Designing an antibody Fv against an actinomycete carrier domain

How can an antibody cover a surface where greasy side chains, charged groups and exposed backbone lie side by side? Any polar group it buries loses water and needs another partner. That is the problem posed by this site, formed from helices and loops of a carrier domain-containing protein from Actinomycetes. The structures and binding effects described here may be plausible, but all are computed, not measured.

Target sequence: MTSVEDLCTLISGQITWGRGQSPQQLTPDTMLLEMGLLDSLAIMQIVTALNSQAGIVLPDTEIVAANFRSPAALWKLIESLPAGATQ

Starting Fv: VH: EVQLVQSGAEVKKPGASVKVSCKASGYTFTGHNIHWVRQAPGQGLEWIGGIFWILRDAYYRRKFQGRVTMTADTSTSTVYMELSSLRSEDTAVYYCARLLFNKEQGAKFLDYWGQGTLVTVSS VL: DVQVTQSPSSLSASVGDRVTITCRSSQSIDNSDVRTFFSWYLHKPGKAPQLLIYDVSSRASGVPDRFSGSGSGTDFTLTISSLQPEDFATYYCLQLRGNKITFGQGTKVEIK

Backbone model:
Amino acid sequence: MTSVEDLCTLISGQITWGRGQSPQQLTPDTMLLEMGLLDSLAIMQIVTALNSQAGIVLPDTEIVAANFRSPAALWKLIESLPAGATQ
Amino acid sequence: EVQLVQSGAEVKKPGASVKVSCKASGYTFTGHNIHWVRQAPGQGLEWIGGIFWILRDAYYRRKFQGRVTMTADTSTSTVYMELSSLRSEDTAVYYCARLLFNKEQGAKFLDYWGQGTLVTVSS
Amino acid sequence: DVQVTQSPSSLSASVGDRVTITCRSSQSIDNSDVRTFFSWYLHKPGKAPQLLIYDVSSRASGVPDRFSGSGSGTDFTLTISSLQPEDFATYYCLQLRGNKITFGQGTKVEIK
């Protein structure tokens, strides 16, 4: 994972889109919480997918609304994490 | 079986605060959000707010912003709603309700409700 | 802010009558950037509200076939095809948009 656009793709893949609805195209500025796109399952799946697909481990203390408001907010957290999860 | 059990009736004076509890059982508590709804005598149902507690976040109706606080205790599977600066118009039955996300249909709705808590505000 | 207008505010009906209740939302639920959901509830004095219809037209478990929901966009309808004695209650529509809930004002269905 090398870009916020890669993160947008990962997040979109964890959202359950309604029957008969097409997945929305996410941007770094998409207001994930205000638009009702995330439930608790989606958040847990994002956390798991970051670990399993990208080797990124989010600290439990960082699983808060501020870091999940948008893909850009989550990306900023990811950029601030220690380099222990590099390839 | 899913159950939402609320604390008992309360009588308060104007200007006081009330804290109503809602204890959940029969499901994974962190998997679903809890919302609060009230009904004053002779009035319709009114949404107060909801808690997205895996994120430690709450959403309030603008009318209640600044007077309401919603919190949760995961160790006891209990949600709390505290309403401050009580007025006589806050006399109502207060309900907690579970917001279910139906994954297969992509639908959200309030499927289980607590029994209600009567809060009476009188001088 | 979303506004949901429910009509009528009350009605009088006899057992066996067809009853129709409508809600109009200020915001369409179709093709919205903000996730939006619509449901119907029954409420009797001294009891908790009860889910009747979710996702516009899906009956909740145990809800009789005489209850049906329909609608799209901004306009939604609850129909009771043949009113029964246990159906005298107040009915509410609910729109969930994003993380916020809006109830209609309610429709009290009374015995004529």
């Amino acid at each position: 994972m090398t870009s916020v656009e890669d993160l947008c793709t990962l997040i979109s893949g964890q959202i359950t889109w309604g029957r008969g609805q097409s997945p929305q195209q996410l941007t770094p500025d998409t207001m994930l919480l205000e638009m009702g796109l995330l439930d608790s399952l989606a958040i847990m799946q994002i956390v798991t997918a970051l670990n399993s697909q990208a080797g990124i481990v989010l600290p439990d203390t960082e699983i808060v609304a501020a870091n999940f408001r948008s893909p850009a907010a989550l990306w900023k957290l990811i950029e601030s994490l220690p380099a222990g999860a590099t390839q | 079986e899913v159950q939402l059990v609320q604390s008992g009736a309360e009588v308060k004076k104007p200007g006081a605060s009330v804290k109503v509890s809602c204890k959940a059982s029969g499901y994974t508590f962190t998997g679903h959000n809890i919302h609060w709804v009230r009904q004053a005598p002779g009035q319709g149902l009114e949404w107060i707010g909801g808690i997205f507690w895996i994120l430690r976040d709450a959403y309030y109706r603008r009318k209640f912003q600044g007077r309401v606080t919603m919190t949760a205790d995961t160790s006891t599977s209990t949600v709390y709603m505290e309403l401050s600066s009580l007025r006589s118009e806050d006399t109502a039955v207060y309900y907690c309700a579970r917001l279910l996300f139906n994954k297969e249909q992509g639908a959200k709705f309030l499927d289980y409700w607590g029994q209600g808590t009567l809060v009476t505000v009188s001088s | 802010d979303v506004q949901v207008t429910q009509s009528p505010s009350s009605l009088s009906a006899s057992v066996g009558d067809r009853v129709t209740i409508t809600c109009r939302s200020s915001q369409s639920i179709d093709n919205s950037d903000v996730r939006t959901f619509f449901s119907w509830y029954l409420h009797k004095p001294g009891k908790a509200p009860q889910l009747l219809i979710y996702d516009v037209s899906s009956r909740a478990s145990g809800v009789p076939d005489r209850f049906s929901g329909s609608g799209s966009g901004t306009d939604f309808t609850l129909t009771i095809s043949s009113l029964q004695p246990e159906d005298f209650a107040t009915y509410y529509c609910l729109q969930l948009r994003g993380n916020k809930i809006t109830f209609g004002q309610g429709t009290k269905v009374e015995i004529k």

Numbering is sequential along each chain and follows no antibody scheme. Each round is compared with the incumbent, the best design so far.

What happens with heavy-chain G106R and light-chain G98L together?

Result: The variant is predicted to bind worse and is set aside. Heavy-chain Gly106 in CDR-H3 grazes target Gly18, and light-chain Gly98 in CDR-L3 grazes target Glu34, Met35 and Gly36. The variant cannot be placed reliably, so crowding is only a guess, and neither substitution can be singled out.

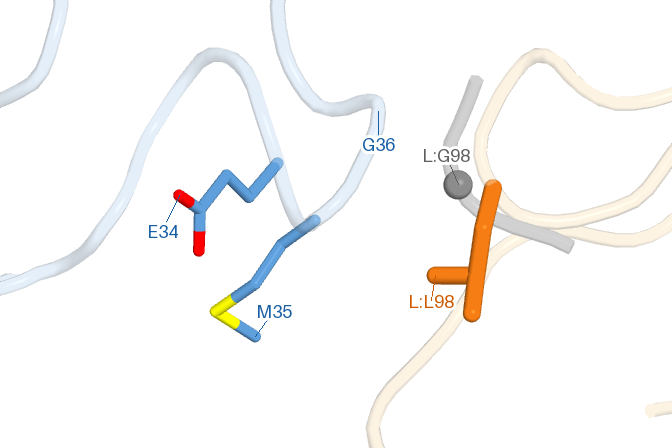
Light-chain G98L beside target Glu34, Met35 and Gly36, with the old side chain gray, the new one orange and target residues blue. These views use one predicted model apiece and draw its polar contacts as dashes; some don't hold up in repeat predictions, and the text doesn't count them.

How does light-chain R35H, in CDR-L1, fare?

Result: Predicted binding is about the same, so arginine stays. Histidine trades a hydrogen bond to the target's Thr16 backbone for one to the Gly36 backbone and adds contact with Trp17 and Gln21. These changes may offset each other.

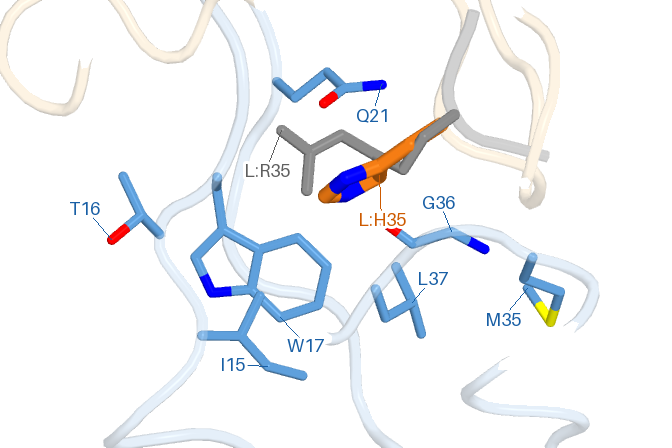
Light-chain R35H with target Thr16, Trp17, Gln21 and Gly36.

What about light-chain R35P?

Result: This design is predicted to bind far more tightly and becomes the incumbent. Proline gives up arginine's hydrogen bonds to the backbone of target Thr16 and Met35 and rests against Trp17 and Leu37. Its ring suits these nonpolar neighbours and may stiffen the loop. Heavy-chain Phe101 also shifts from target Thr16 toward Ser40 and Leu41, so the effect may be more than local.

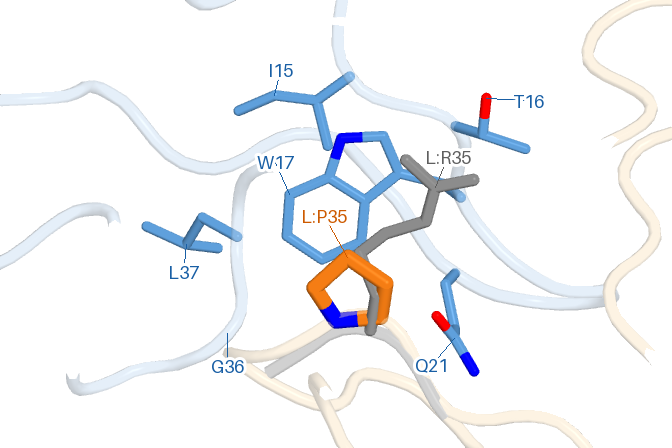
Light-chain R35P near target Trp17 and Leu37, with the old binder laid onto the new pose.

What does light-chain G98H do?

Result: The modelled interaction gets weaker, and glycine stays. Where glycine only brushes target Met35, histidine packs against it and hydrogen-bonds to its backbone. Those added contacts do not explain the decline; the loop may need glycine's small size or flexibility.

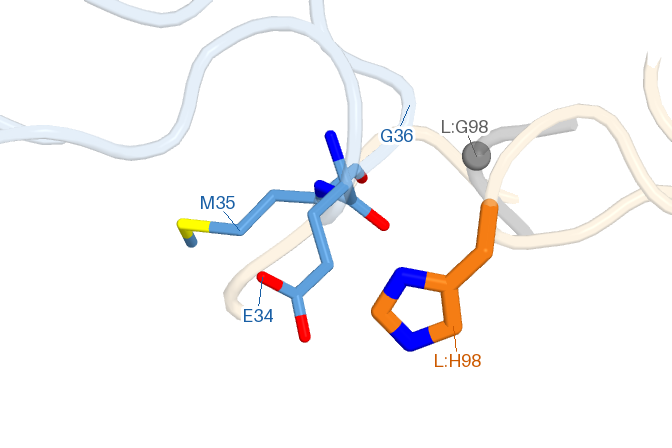
Light-chain G98H beside target Glu34, Met35 and Gly36.

How does heavy-chain L55I/F101N compare?

Result: The pair is expected to enhance affinity and is carried forward. In CDR-H2, isoleucine covers the same hydrophobic patch as leucine: target Leu33, Ile43, Ile63, Val64 and Ala65. In CDR-H3, asparagine hydrogen-bonds to target Thr16 and Asp39, whereas phenylalanine only lay against Asp39, Ser40 and Leu41. A polar partner plausibly suits the aspartate, but the credit belongs to both substitutions together.

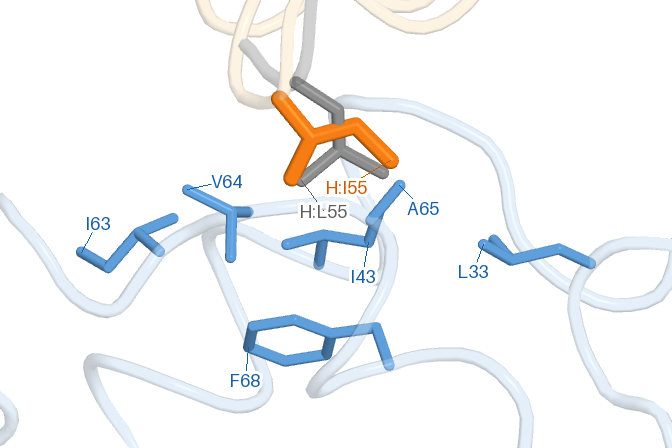
Heavy-chain L55I among target Leu33, Ile43, Ile63, Val64 and Ala65.

What follows from light-chain P35M?

Result: The variant is predicted to bind more weakly, so proline remains. The new side chain still meets target Trp17 and Leu37 but exchanges Thr16 for Gly36, and the backbone hydrogen bond with target Met35 returns. Since histidine also reaches Trp17 without benefit, proline's advantage probably lies in its shape or rigidity.

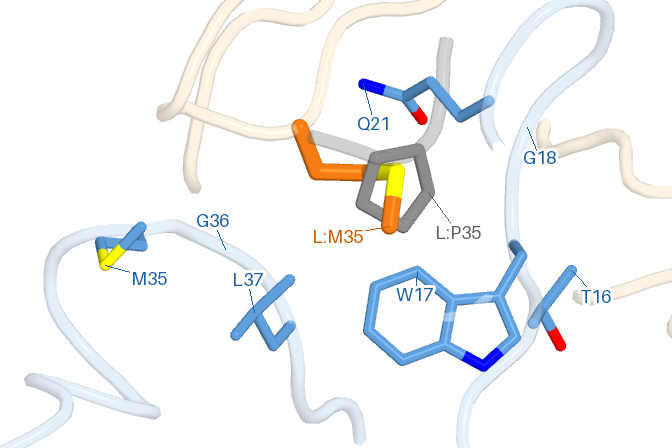
Light-chain P35M with target Thr16, Trp17, Met35 and Leu37.

What is the effect of heavy-chain F52I, in CDR-H2?

Result: Expected affinity is essentially unchanged, and the incumbent stands. Phenylalanine touches target Leu33, Leu38, Asp39 and Ile43, while isoleucine reaches only Asp39 and Ser40. A salt bridge gained between light-chain Asp55 and target Arg19 may compensate.

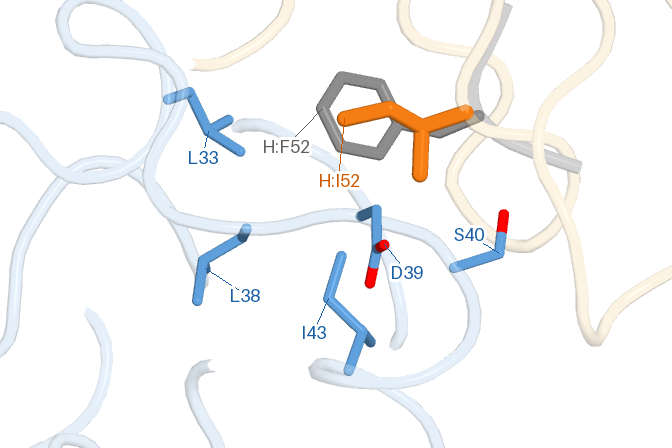
Heavy-chain F52I with target Leu33, Leu38, Asp39, Ser40 and Ile43.

How does heavy-chain G31N/I55V perform?

Result: The modelled interaction holds level, and neither substitution is kept. Asparagine in CDR-H1 adds packing against target Leu41, while the shorter valine loses target Leu33. Elsewhere, heavy-chain Asp57 gains a salt bridge to target Arg69 and heavy-chain Phe52 loses some packing, so gains and losses may cancel.

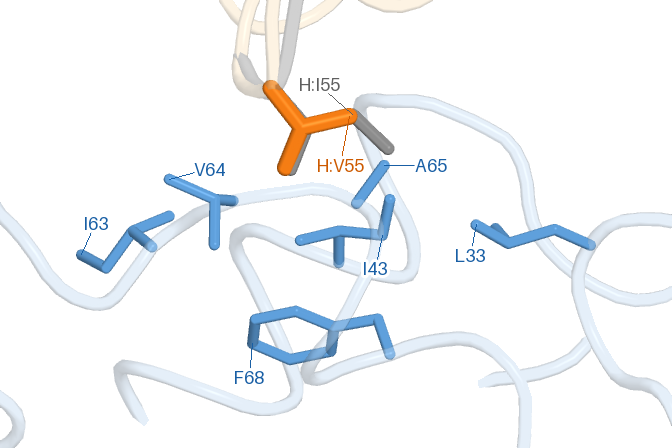
Heavy-chain I55V among target Leu33, Ile43, Ile63, Val64 and Ala65.

What comes of heavy-chain W53T, in CDR-H2?

Result: The design is predicted to bind better and takes over as incumbent. Both residues hydrogen-bond to target Ser40 through their own backbone, and heavy-chain Gly31 loses its backbone bond with target Leu41. The contacts do not explain the gain, though a smaller, more polar residue may sit more comfortably in the loop.

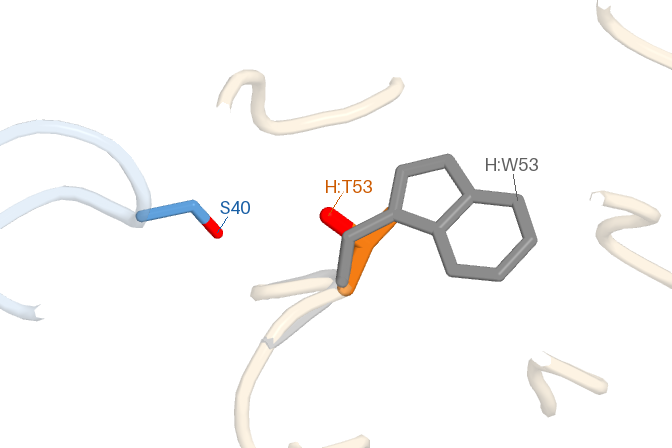
Heavy-chain W53T beside target Ser40.

With that threonine in place, what does heavy-chain F52I do?

Result: Again predicted binding hardly moves, and phenylalanine stays. Isoleucine gives up the same hydrophobic contacts, while heavy-chain Thr53 and Ile54 gain hydrogen bonds to target Ser40. The aromatic ring appears dispensable in both backgrounds.

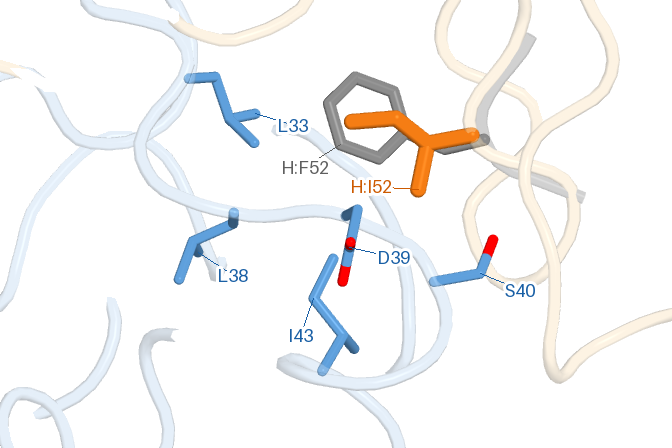
Heavy-chain F52I near target Leu33, Leu38, Asp39, Ser40 and Ile43.

What about heavy-chain G31A?

Result: No clear change in affinity is expected, so glycine is retained. Glycine only skims the target's helix, whereas alanine touches Met44 and restores the backbone bond with Leu41. These additions seem to count for little.

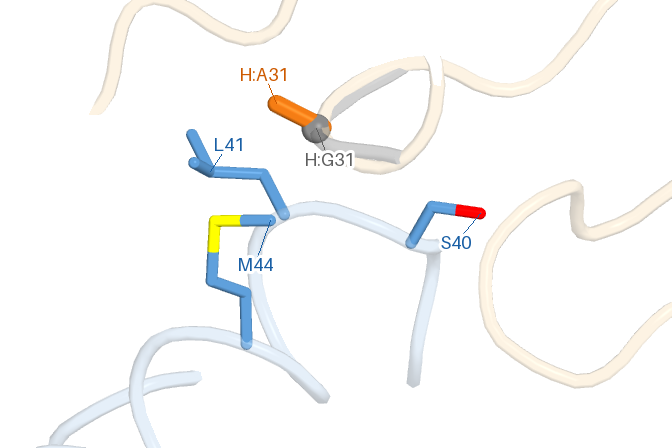
Heavy-chain G31A with target Ser40, Leu41 and Met44.

How does heavy-chain N33D, in CDR-H1, fare?

Result: It is predicted to bind about as well and is not adopted. Aspartate keeps asparagine's packing against target Asp39 and its hydrogen bonds to Ser40. Placing one acid near another brings no evident penalty, perhaps because those bonds survive.

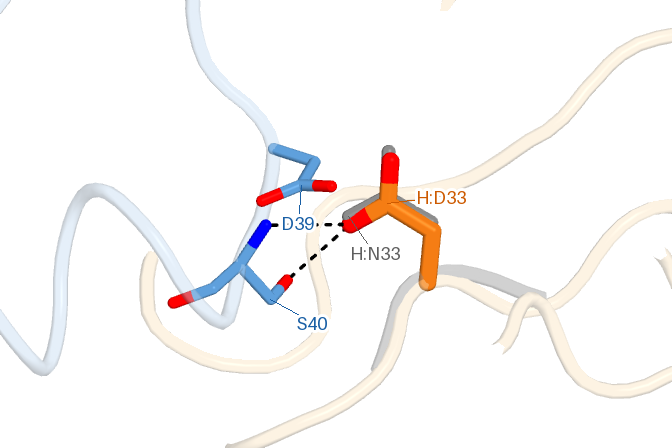
Heavy-chain N33D beside target Asp39 and Ser40.

What happens with heavy-chain N101H?

Result: Modelled binding stays much the same, and asparagine remains. Histidine preserves the hydrogen bonds to target Thr16 and Asp39 and the contact with Leu41, which suggests that either polar side chain can serve.

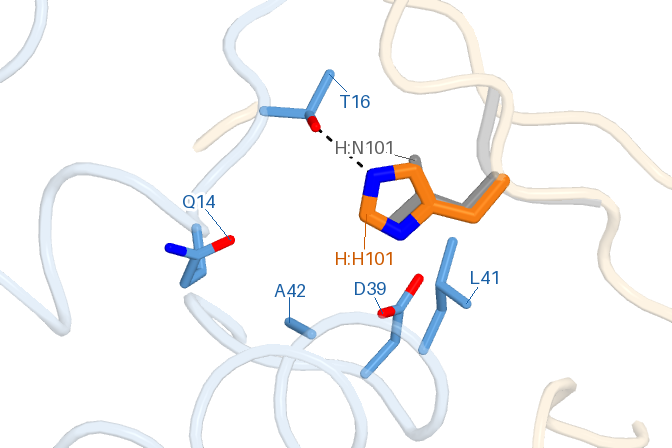
Heavy-chain N101H with target Thr16, Asp39 and Leu41.

What does heavy-chain D57E, in CDR-H2, do?

Result: Predicted affinity is similar, leaving the incumbent in place. The longer glutamate keeps contact with target Ala65 and forms a salt bridge with Arg69. The cost of stripping water from both charges may cancel their attraction.

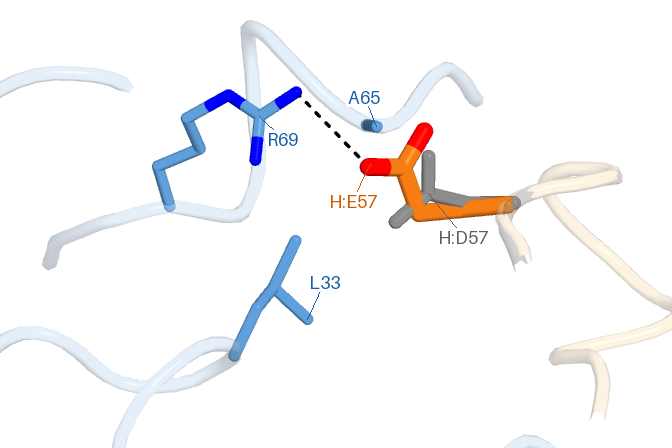
Heavy-chain D57E with target Ala65 and Arg69.

How does light-chain D55E/N99R compare?

Result: The pair is expected to leave affinity about where it is, and is dropped. In CDR-L2, glutamate loses aspartate's salt bridge with target Arg19 but packs against that residue and bonds to its backbone. In CDR-L3, arginine moves a hydrogen bond from the target's Leu38 backbone to that of Leu33, and lies along Leu33, Glu34 and Gly36. Opposing effects could be hidden within this round.

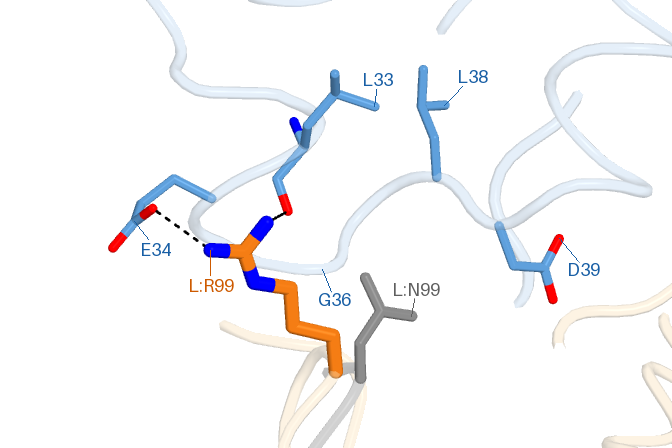
Light-chain N99R with target Leu33, Glu34, Gly36 and Leu38.

What is the effect of heavy-chain G31V?

Result: The modelled interaction is about as strong as before, so glycine stays. Valine packs against target Leu41 and Met44, which glycine scarcely reaches, and makes the backbone bond with Leu41. As with alanine, closer contact brings no evident reward.

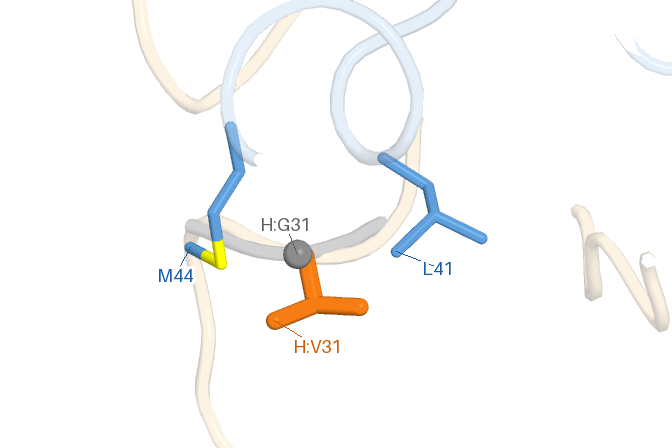
Heavy-chain G31V beside target Leu41 and Met44.

The best design overall carries light-chain R35P and heavy-chain W53T/L55I/F101N. It is predicted to bind far better than the start, and its interface is modelled with confidence.

Final Fv: VH: EVQLVQSGAEVKKPGASVKVSCKASGYTFTGHNIHWVRQAPGQGLEWIGGIFTIIRDAYYRRKFQGRVTMTADTSTSTVYMELSSLRSEDTAVYYCARLLNNKEQGAKFLDYWGQGTLVTVSS VL: DVQVTQSPSSLSASVGDRVTITCRSSQSIDNSDVPTFFSWYLHKPGKAPQLLIYDVSSRASGVPDRFSGSGSGTDFTLTISSLQPEDFATYYCLQLRGNKITFGQGTKVEIK

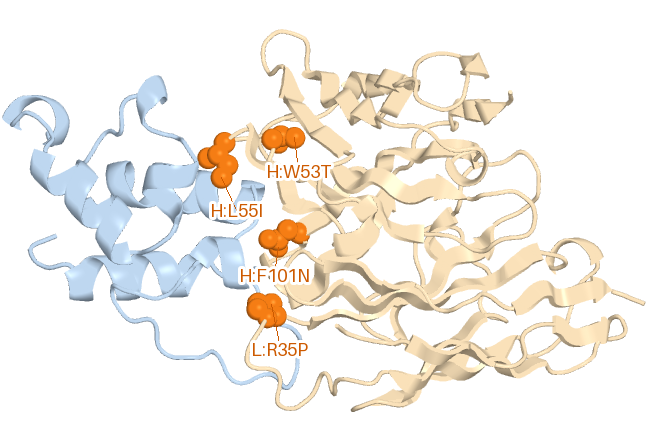
The whole final complex, with the target pale blue, the binder pale orange and side chains that differ from the start as orange spheres.

What does this target want from a binder? The predictions most clearly favor proline at light-chain position 35, against target Thr16, Trp17 and Leu37. They also favor threonine over tryptophan at heavy-chain position 53. Beside it, aliphatic heavy-chain Ile54 and Ile55 cover the hydrophobic patch around target Ile43 and Ile63. Target Thr16, Asp39 and Ser40 are met by polar partners: heavy-chain Asn33, Lys108, and asparagine or histidine at 101. The predicted benefit of heavy-chain Ile55 and Asn101 is established only as a pair.

The predictions argue against arginine, histidine or methionine at light-chain position 35, and against bulk at light-chain Gly98. Heavy-chain Gly106 is prudently left alone, though it is never tested separately. Extra packing at heavy-chain position 31 and a salt bridge from heavy-chain position 57 are tolerated without predicted gain, so a new contact alone is a poor reason to keep a substitution.